Antibody variants against a DUF1934 domain-containing protein

The target is a DUF1934 domain-containing protein from Aerococcus christensenii.

Target sequence (residues unprefixed below): MEVIKERVKIVGENQIRQDEEQEVIPFSSLGTIYIHEQAIFLTFEMEDASGKHDIRMKLAKDKQSAEIVRRNNMGKLKLPLVLGKDQTFTYALAGVGQLALQSRLNALEVEGDEGQGRVVCQYDLSDPYKKAIGKYQLELQYWREVV

Starting Fv (heavy chain H: and light chain L:, each numbered sequentially): VH: EVQLVESGGGLIQPGGSLRLSCAASGLDLDLDELSWVRQAPGKGLEWVSVINQGGSTYYADSVKGRFTISRDNSKNTLYLQMNSLRAEDTAVYYCARHQNGSDSWGQGTLVTVSS VL: DIQMTQSPSSLSASVGDRVTITCQASQDIFDDLNWYQQKPGKAPKLLIYDANSLHTGVPSRFSGSGSGTDFTFTISSLQPEDIATYYCQQRLLNPETFGQGTRLEIK

Every structure and binding outcome described here was computed, not measured.

1. The first variant, H:Asn100Phe, replaced a CDR-H3 residue that only grazed the target's Lys78. It was predicted to impair binding severely. No reliable pose emerged, so the cause is uncertain, but a bulky aromatic ring may not have fitted where a small amide had sat.

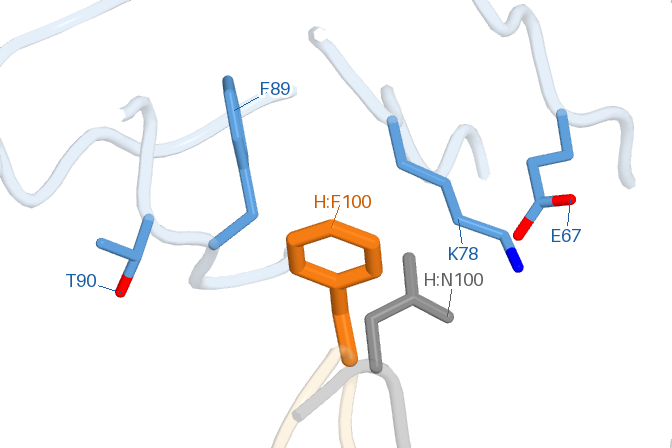
H:Asn100Phe near Glu67, Lys78, Phe89 and Thr90, with the old side chain gray, the new one orange and target residues blue. Dashes in these pictures mark polar contacts in a single prediction; a bond that most other predictions lack is treated as absent in the text.

2. L:Asp50His and L:Leu93Phe came together. In CDR-L2, L:Asp50 had formed salt bridges with Lys76 and Lys78, while L:Leu93 in CDR-L3 had packed against His36 and Phe41. The result was a large predicted loss, and the complex could not be modelled with confidence. Removing an acid from between the lysines or crowding the leucine's site could each have been responsible.

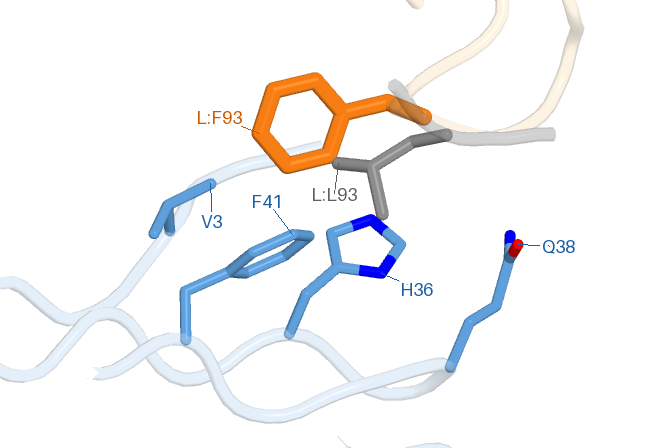
L:Leu93Phe overlaid on the earlier pose, with Val3, His36, Gln38 and Phe41.

3. H:Asn52Leu altered a CDR-H2 residue that brushed Asp62, and L:Asp31Asn a CDR-L1 residue salt-bridged to Arg71 and Lys76. The pair was predicted to be harmful. H:Leu52 found no consistent partner, and L:Asn31 hardly reached the basic side chains. Asparagine keeps aspartate's shape without its charge, so the missing salt bridges were the likelier cause, although neither swap was tested alone.

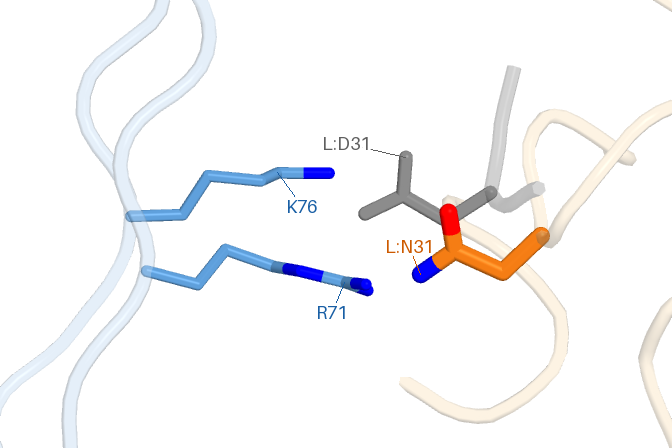
L:Asp31Asn beside Arg71 and Lys76.

4. L:Asp31Glu, on its own, lengthened that same partner of Arg71 and Lys76 by a methylene. This was predicted to improve binding, and the variant became the running best. The glutamate made the same salt bridges, so the contacts did not explain the gain. Its extra reach may have let the carboxylate meet these long side chains with less strain.

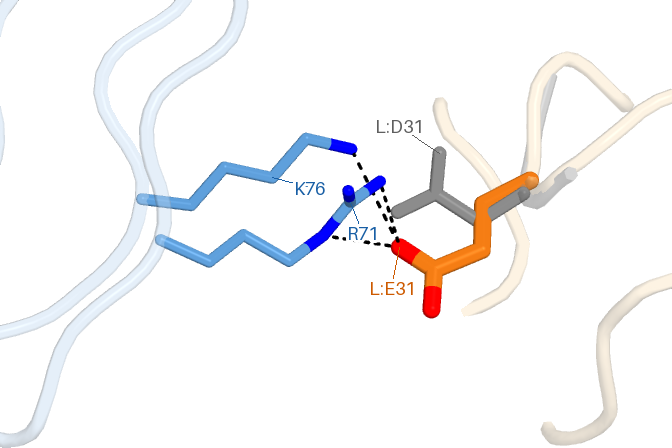
L:Asp31Glu with Arg71 and Lys76.

5. Next, H:Asp30Glu was combined with L:Phe30Pro. The CDR-H1 aspartate had held Lys85 through a salt bridge and a backbone hydrogen bond, and the CDR-L1 phenylalanine had lain across Tyr34, Thr43 and Arg56 on the target's strands. The variant was predicted to destabilize the complex greatly. L:Pro30 kept only a glancing contact with Arg56, and the pose shifted. H:Glu30 retained the hydrogen bond, but the salt bridge passed to H:Asp32, and H:Gln53 lost its own bond to Lys85. Losing the broad aromatic face probably mattered most, though the swaps were not separated.

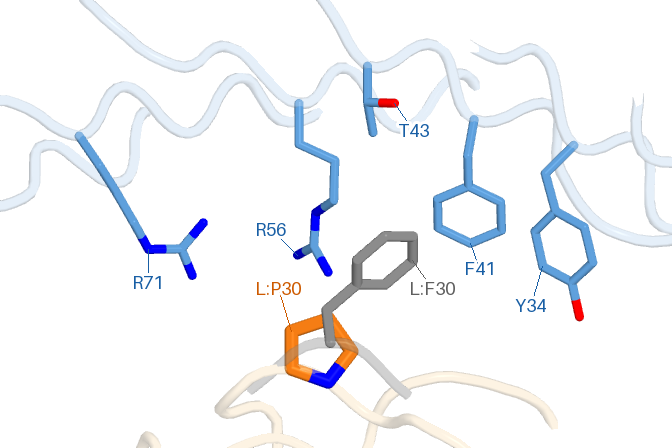
L:Phe30Pro among Tyr34, Phe41, Thr43, Arg56 and Arg71.

6. H:Tyr58Ile changed a CDR-H2 residue resting on Gln38, and L:Leu93Arg changed the leucine against His36 and Phe41. Together they were predicted to be strongly deleterious. With no dependable pose to inspect, I could only suspect that a charge was unwelcome against those rings, or that isoleucine covered Gln38 poorly.

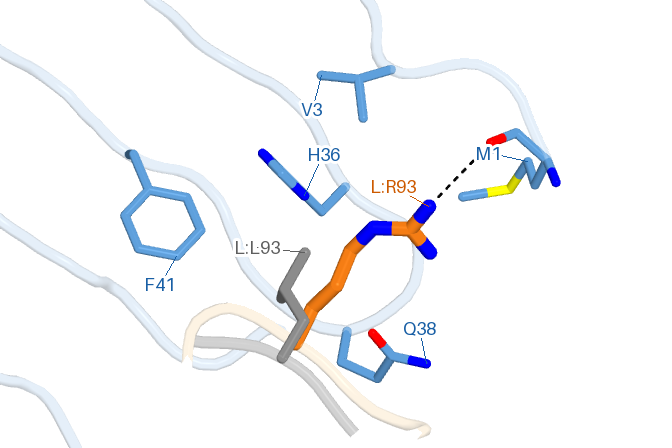
L:Leu93Arg with Met1, Val3, His36, Gln38 and Phe41.

7. L:Leu93Lys was a lone swap at that same contact with His36 and Phe41. A large predicted loss followed, again without a credible pose. This time the position alone was responsible. Lysine trades a compact, branched hydrocarbon for a flexible, charged chain that is costly to shield from water, which suggested that arginine could have sufficed to spoil the previous variant.

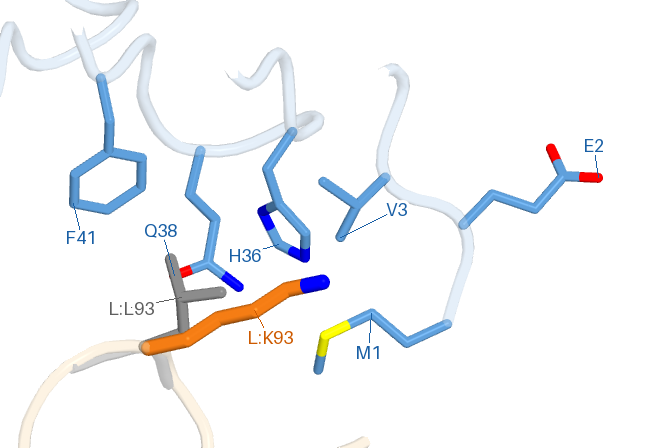
L:Leu93Lys superposed on the earlier pose, near Met1, Glu2, Val3, His36, Gln38 and Phe41.

8. L:Asp28Thr and L:Asp32Gln both lay in CDR-L1. L:Asp28 had skimmed Tyr34, whereas L:Asp32 had formed salt bridges with Arg56 and Lys78 while sitting near the like-charged Glu67. The combination was predicted to be very harmful. L:Thr28 packed on Tyr34, L:Gln32 kept a hydrogen bond to Lys78, and L:Glu31 picked up a salt bridge to Arg56. These contacts, and any relief from Glu67, apparently could not make up for losing negative charge opposite a basic surface.

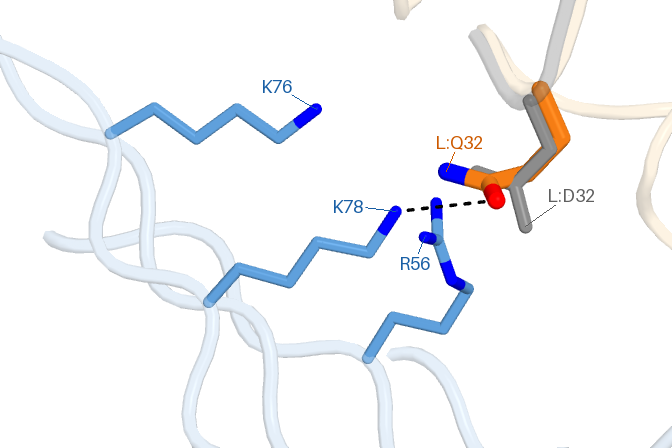
L:Asp32Gln with Arg56, Lys76 and Lys78.

9. L:Asp32Thr and L:Asp50Tyr replaced the aspartates flanking Lys78. The first had also paired with Arg56, and the second with Lys76. The variant was predicted to impair binding heavily and gave no trustworthy pose. Neither hydroxyl can balance a positive charge as a carboxylate does, so the basic cluster was probably left short of partners, with tyrosine's bulk a possible further burden.

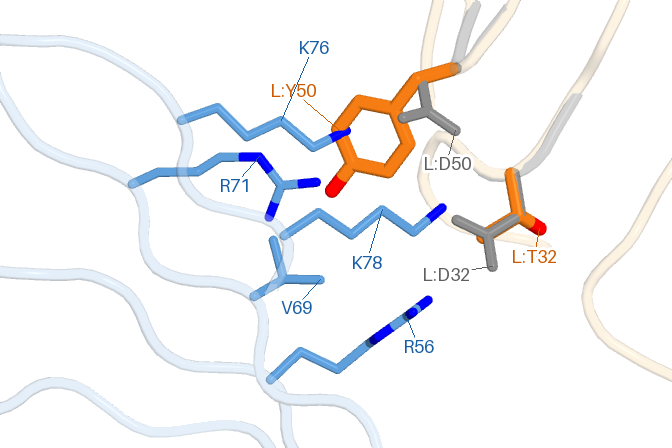
L:Asp50Tyr and L:Asp32Thr overlaid on the earlier pose, with Arg56, Val69, Arg71, Lys76 and Lys78.

10. H:Asp30Leu replaced the aspartate that was salt-bridged and hydrogen-bonded to Lys85, and H:Ser56Asn a CDR-H2 serine hydrogen-bonded to Asp62. The pair brought a predicted gain and became the running best. H:Leu30 made only marginal contact with Lys85, while H:Asn56 preserved the bond to Asp62. The contacts offered no clear explanation. The amide may have met Asp62 at a better angle, and a salt bridge to a lysine on a loop may have been worth little.

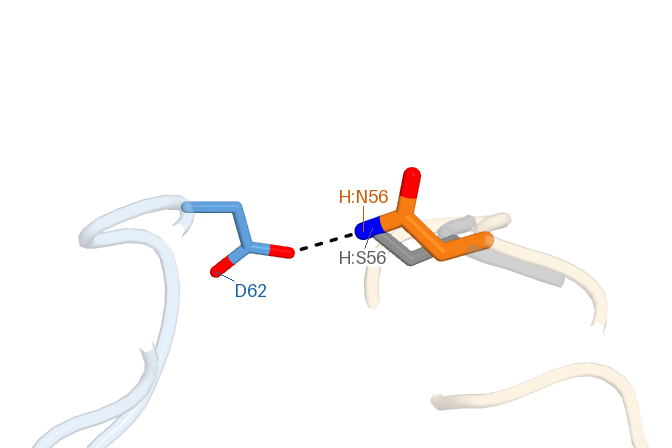
H:Ser56Asn beside Asp62.

11. H:Leu31Phe and H:Tyr58Trp enlarged side chains that had packed on Lys85 and Gln38, respectively. The change was predicted to be neutral, and the running best stood. H:Trp58 still lay against Gln38, but H:Phe31 scarcely met Lys85. Extra aromatic surface seemed to buy nothing at these target loops, unless opposing effects cancelled.

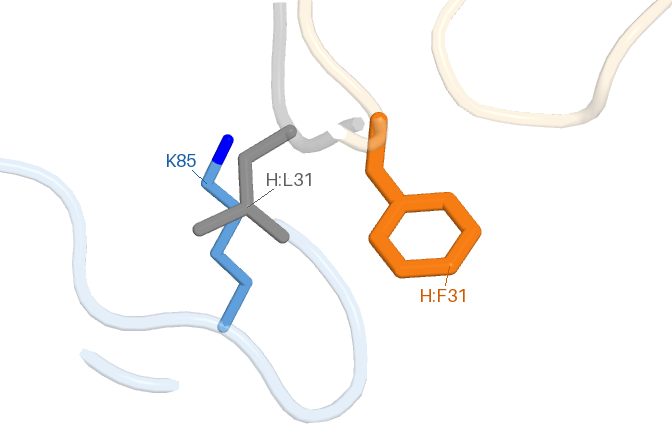
H:Leu31Phe near Lys85, with the old binder laid onto the new pose.

12. H:Leu31Asn revisited the leucine on Lys85, together with L:Asn94Tyr in CDR-L3, where the asparagine had made side-chain and backbone hydrogen bonds to Gln38. This variant was predicted to stabilize the complex and took over as the running best. H:Asn31 still packed on Lys85 and restored a backbone hydrogen bond to Gln87 seen in the starting design. L:Tyr94 kept the backbone bond to Gln38 and exchanged the other for packing. A small polar residue may have suited the Lys85 loop, and a flat ring the glutamine, but the credit could not be divided.

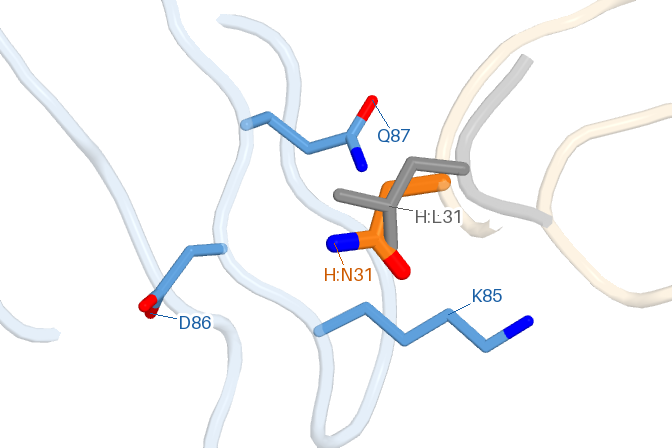
H:Leu31Asn with Lys85, Asp86 and Gln87.

13. L:Asn52Lys changed a CDR-L2 residue at the fringe of Lys76, and L:Leu93Pro the leucine now nestled against His36, Gln38 and Phe41. The prediction was a severe loss, with no convincing pose. Proline would shorten the leucine's reach and constrain the loop, while the lysine would bring positive charge toward an already basic patch. Either could have contributed.

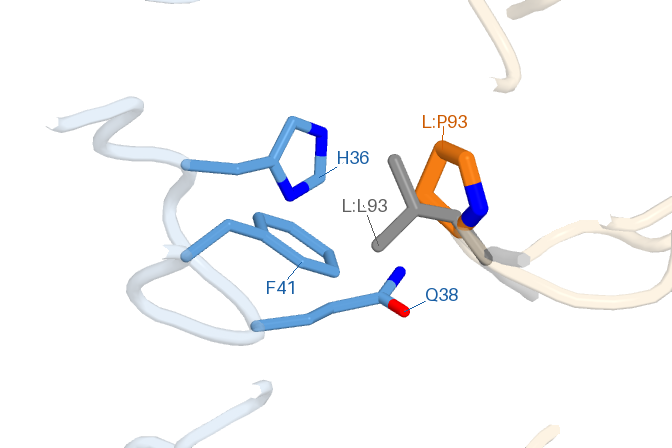
L:Leu93Pro placed on the earlier pose, with His36, Gln38 and Phe41.

14. H:Gly54Ala added a methyl in CDR-H2, where the glycine had lightly touched Val82. It came with H:Ser102Phe at a CDR-H3 position lacking any persistent target contact. The swaps were predicted to be harmless but no help, and were not kept. H:Ala54 brushed Gln64 and Val82, and H:Phe102 remained unengaged. Elsewhere, L:Gln27 gained a hydrogen bond to Tyr34 and L:Asp28 a salt bridge to Lys5. H:Gln53 moved its packing from Val82 to Gln87, and H:Asn31 lost hold of Lys85 and Gln87. These shifts may have roughly balanced.

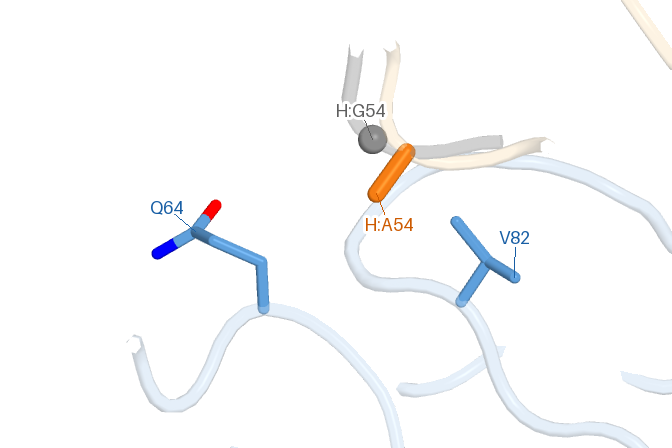
H:Gly54Ala near Gln64 and Val82.

15. L:Phe30Val was paired with L:Glu31Asp. The phenylalanine had covered Tyr34, Phe41, Thr43 and Arg56, and the glutamate had packed on Arg71 while forming salt bridges with it and Lys76. This was predicted to be highly deleterious, and no pose could be assigned with confidence. Returning to aspartate undid an earlier gain, but the starting design had docked with that residue. The stronger suspect was therefore valine, probably too small to span the ring's patch.

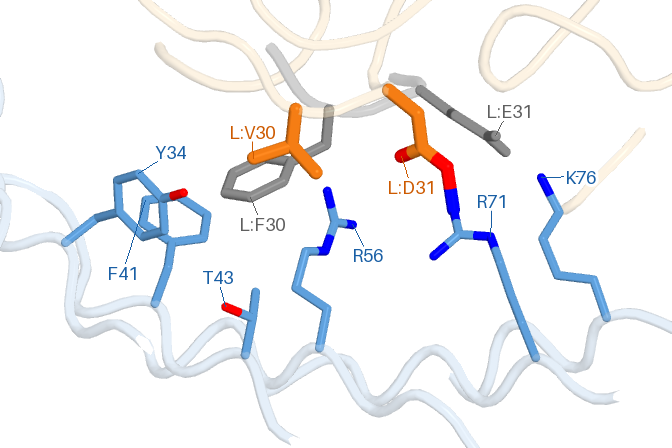
L:Phe30Val and L:Glu31Asp with Tyr34, Phe41, Thr43, Arg56, Arg71 and Lys76.

16. L:Leu92Pro altered a CDR-L3 residue that had packed on Phe41 and made a backbone hydrogen bond to Lys58. It was predicted to impair binding. Proline preserved those contacts, so they did not account for the loss. L:Asp50, however, gave up its packing on Lys78 and traded a backbone hydrogen bond to Lys76 for a salt bridge. The stiffer loop may have changed how the light chain sat.

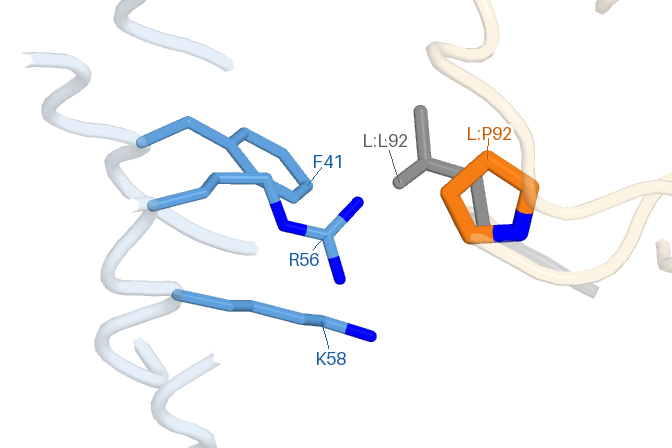
L:Leu92Pro with Phe41, Arg56 and Lys58.

The overall best was variant 12, carrying H:Asp30Leu, H:Leu31Asn, H:Ser56Asn, L:Asp31Glu and L:Asn94Tyr. It showed a large predicted gain over the start and a confidently modelled interface.

Final sequences: VH: EVQLVESGGGLIQPGGSLRLSCAASGLDLLNDELSWVRQAPGKGLEWVSVINQGGNTYYADSVKGRFTISRDNSKNTLYLQMNSLRAEDTAVYYCARHQNGSDSWGQGTLVTVSS VL: DIQMTQSPSSLSASVGDRVTITCQASQDIFEDLNWYQQKPGKAPKLLIYDANSLHTGVPSRFSGSGSGTDFTFTISSLQPEDIATYYCQQRLLYPETFGQGTRLEIK

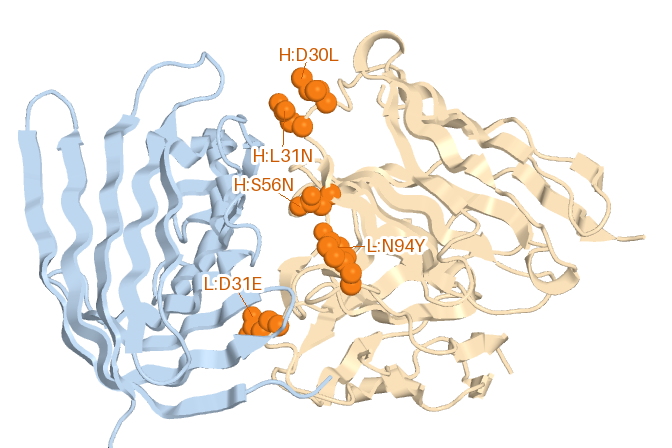
The whole final complex, with the target pale blue, the binder pale orange and side chains that differ from the start as orange spheres.

The predictions favored a light chain that brought acids to the target's basic strands: glutamate at L:31 for Arg71 and Lys76, aspartate at L:32 for Arg56 and Lys78, and aspartate at L:50 beside Lys76 and Lys78. Next to these, they favored phenylalanine at L:30 across Tyr34, Phe41, Thr43 and Arg56, and leucines at L:92 and L:93 around Phe41 and His36. At Gln38, the best design used a tyrosine at L:94.

On the heavy chain, the favored contacts came from modest polar side chains: H:Asn31 at Lys85 and Gln87, H:Gln53 at Val82 and Lys85, H:Asn56 at Asp62 and H:Asn100 at Lys78. An acid at H:30 appeared dispensable.

The predictions argued against phenylalanine at H:100, proline at L:92 and positive charge at L:93, where nothing tried matched leucine. On the less direct evidence of paired swaps, they also argued against shrinking L:Phe30 or neutralizing the acids at L:31, L:32 and L:50.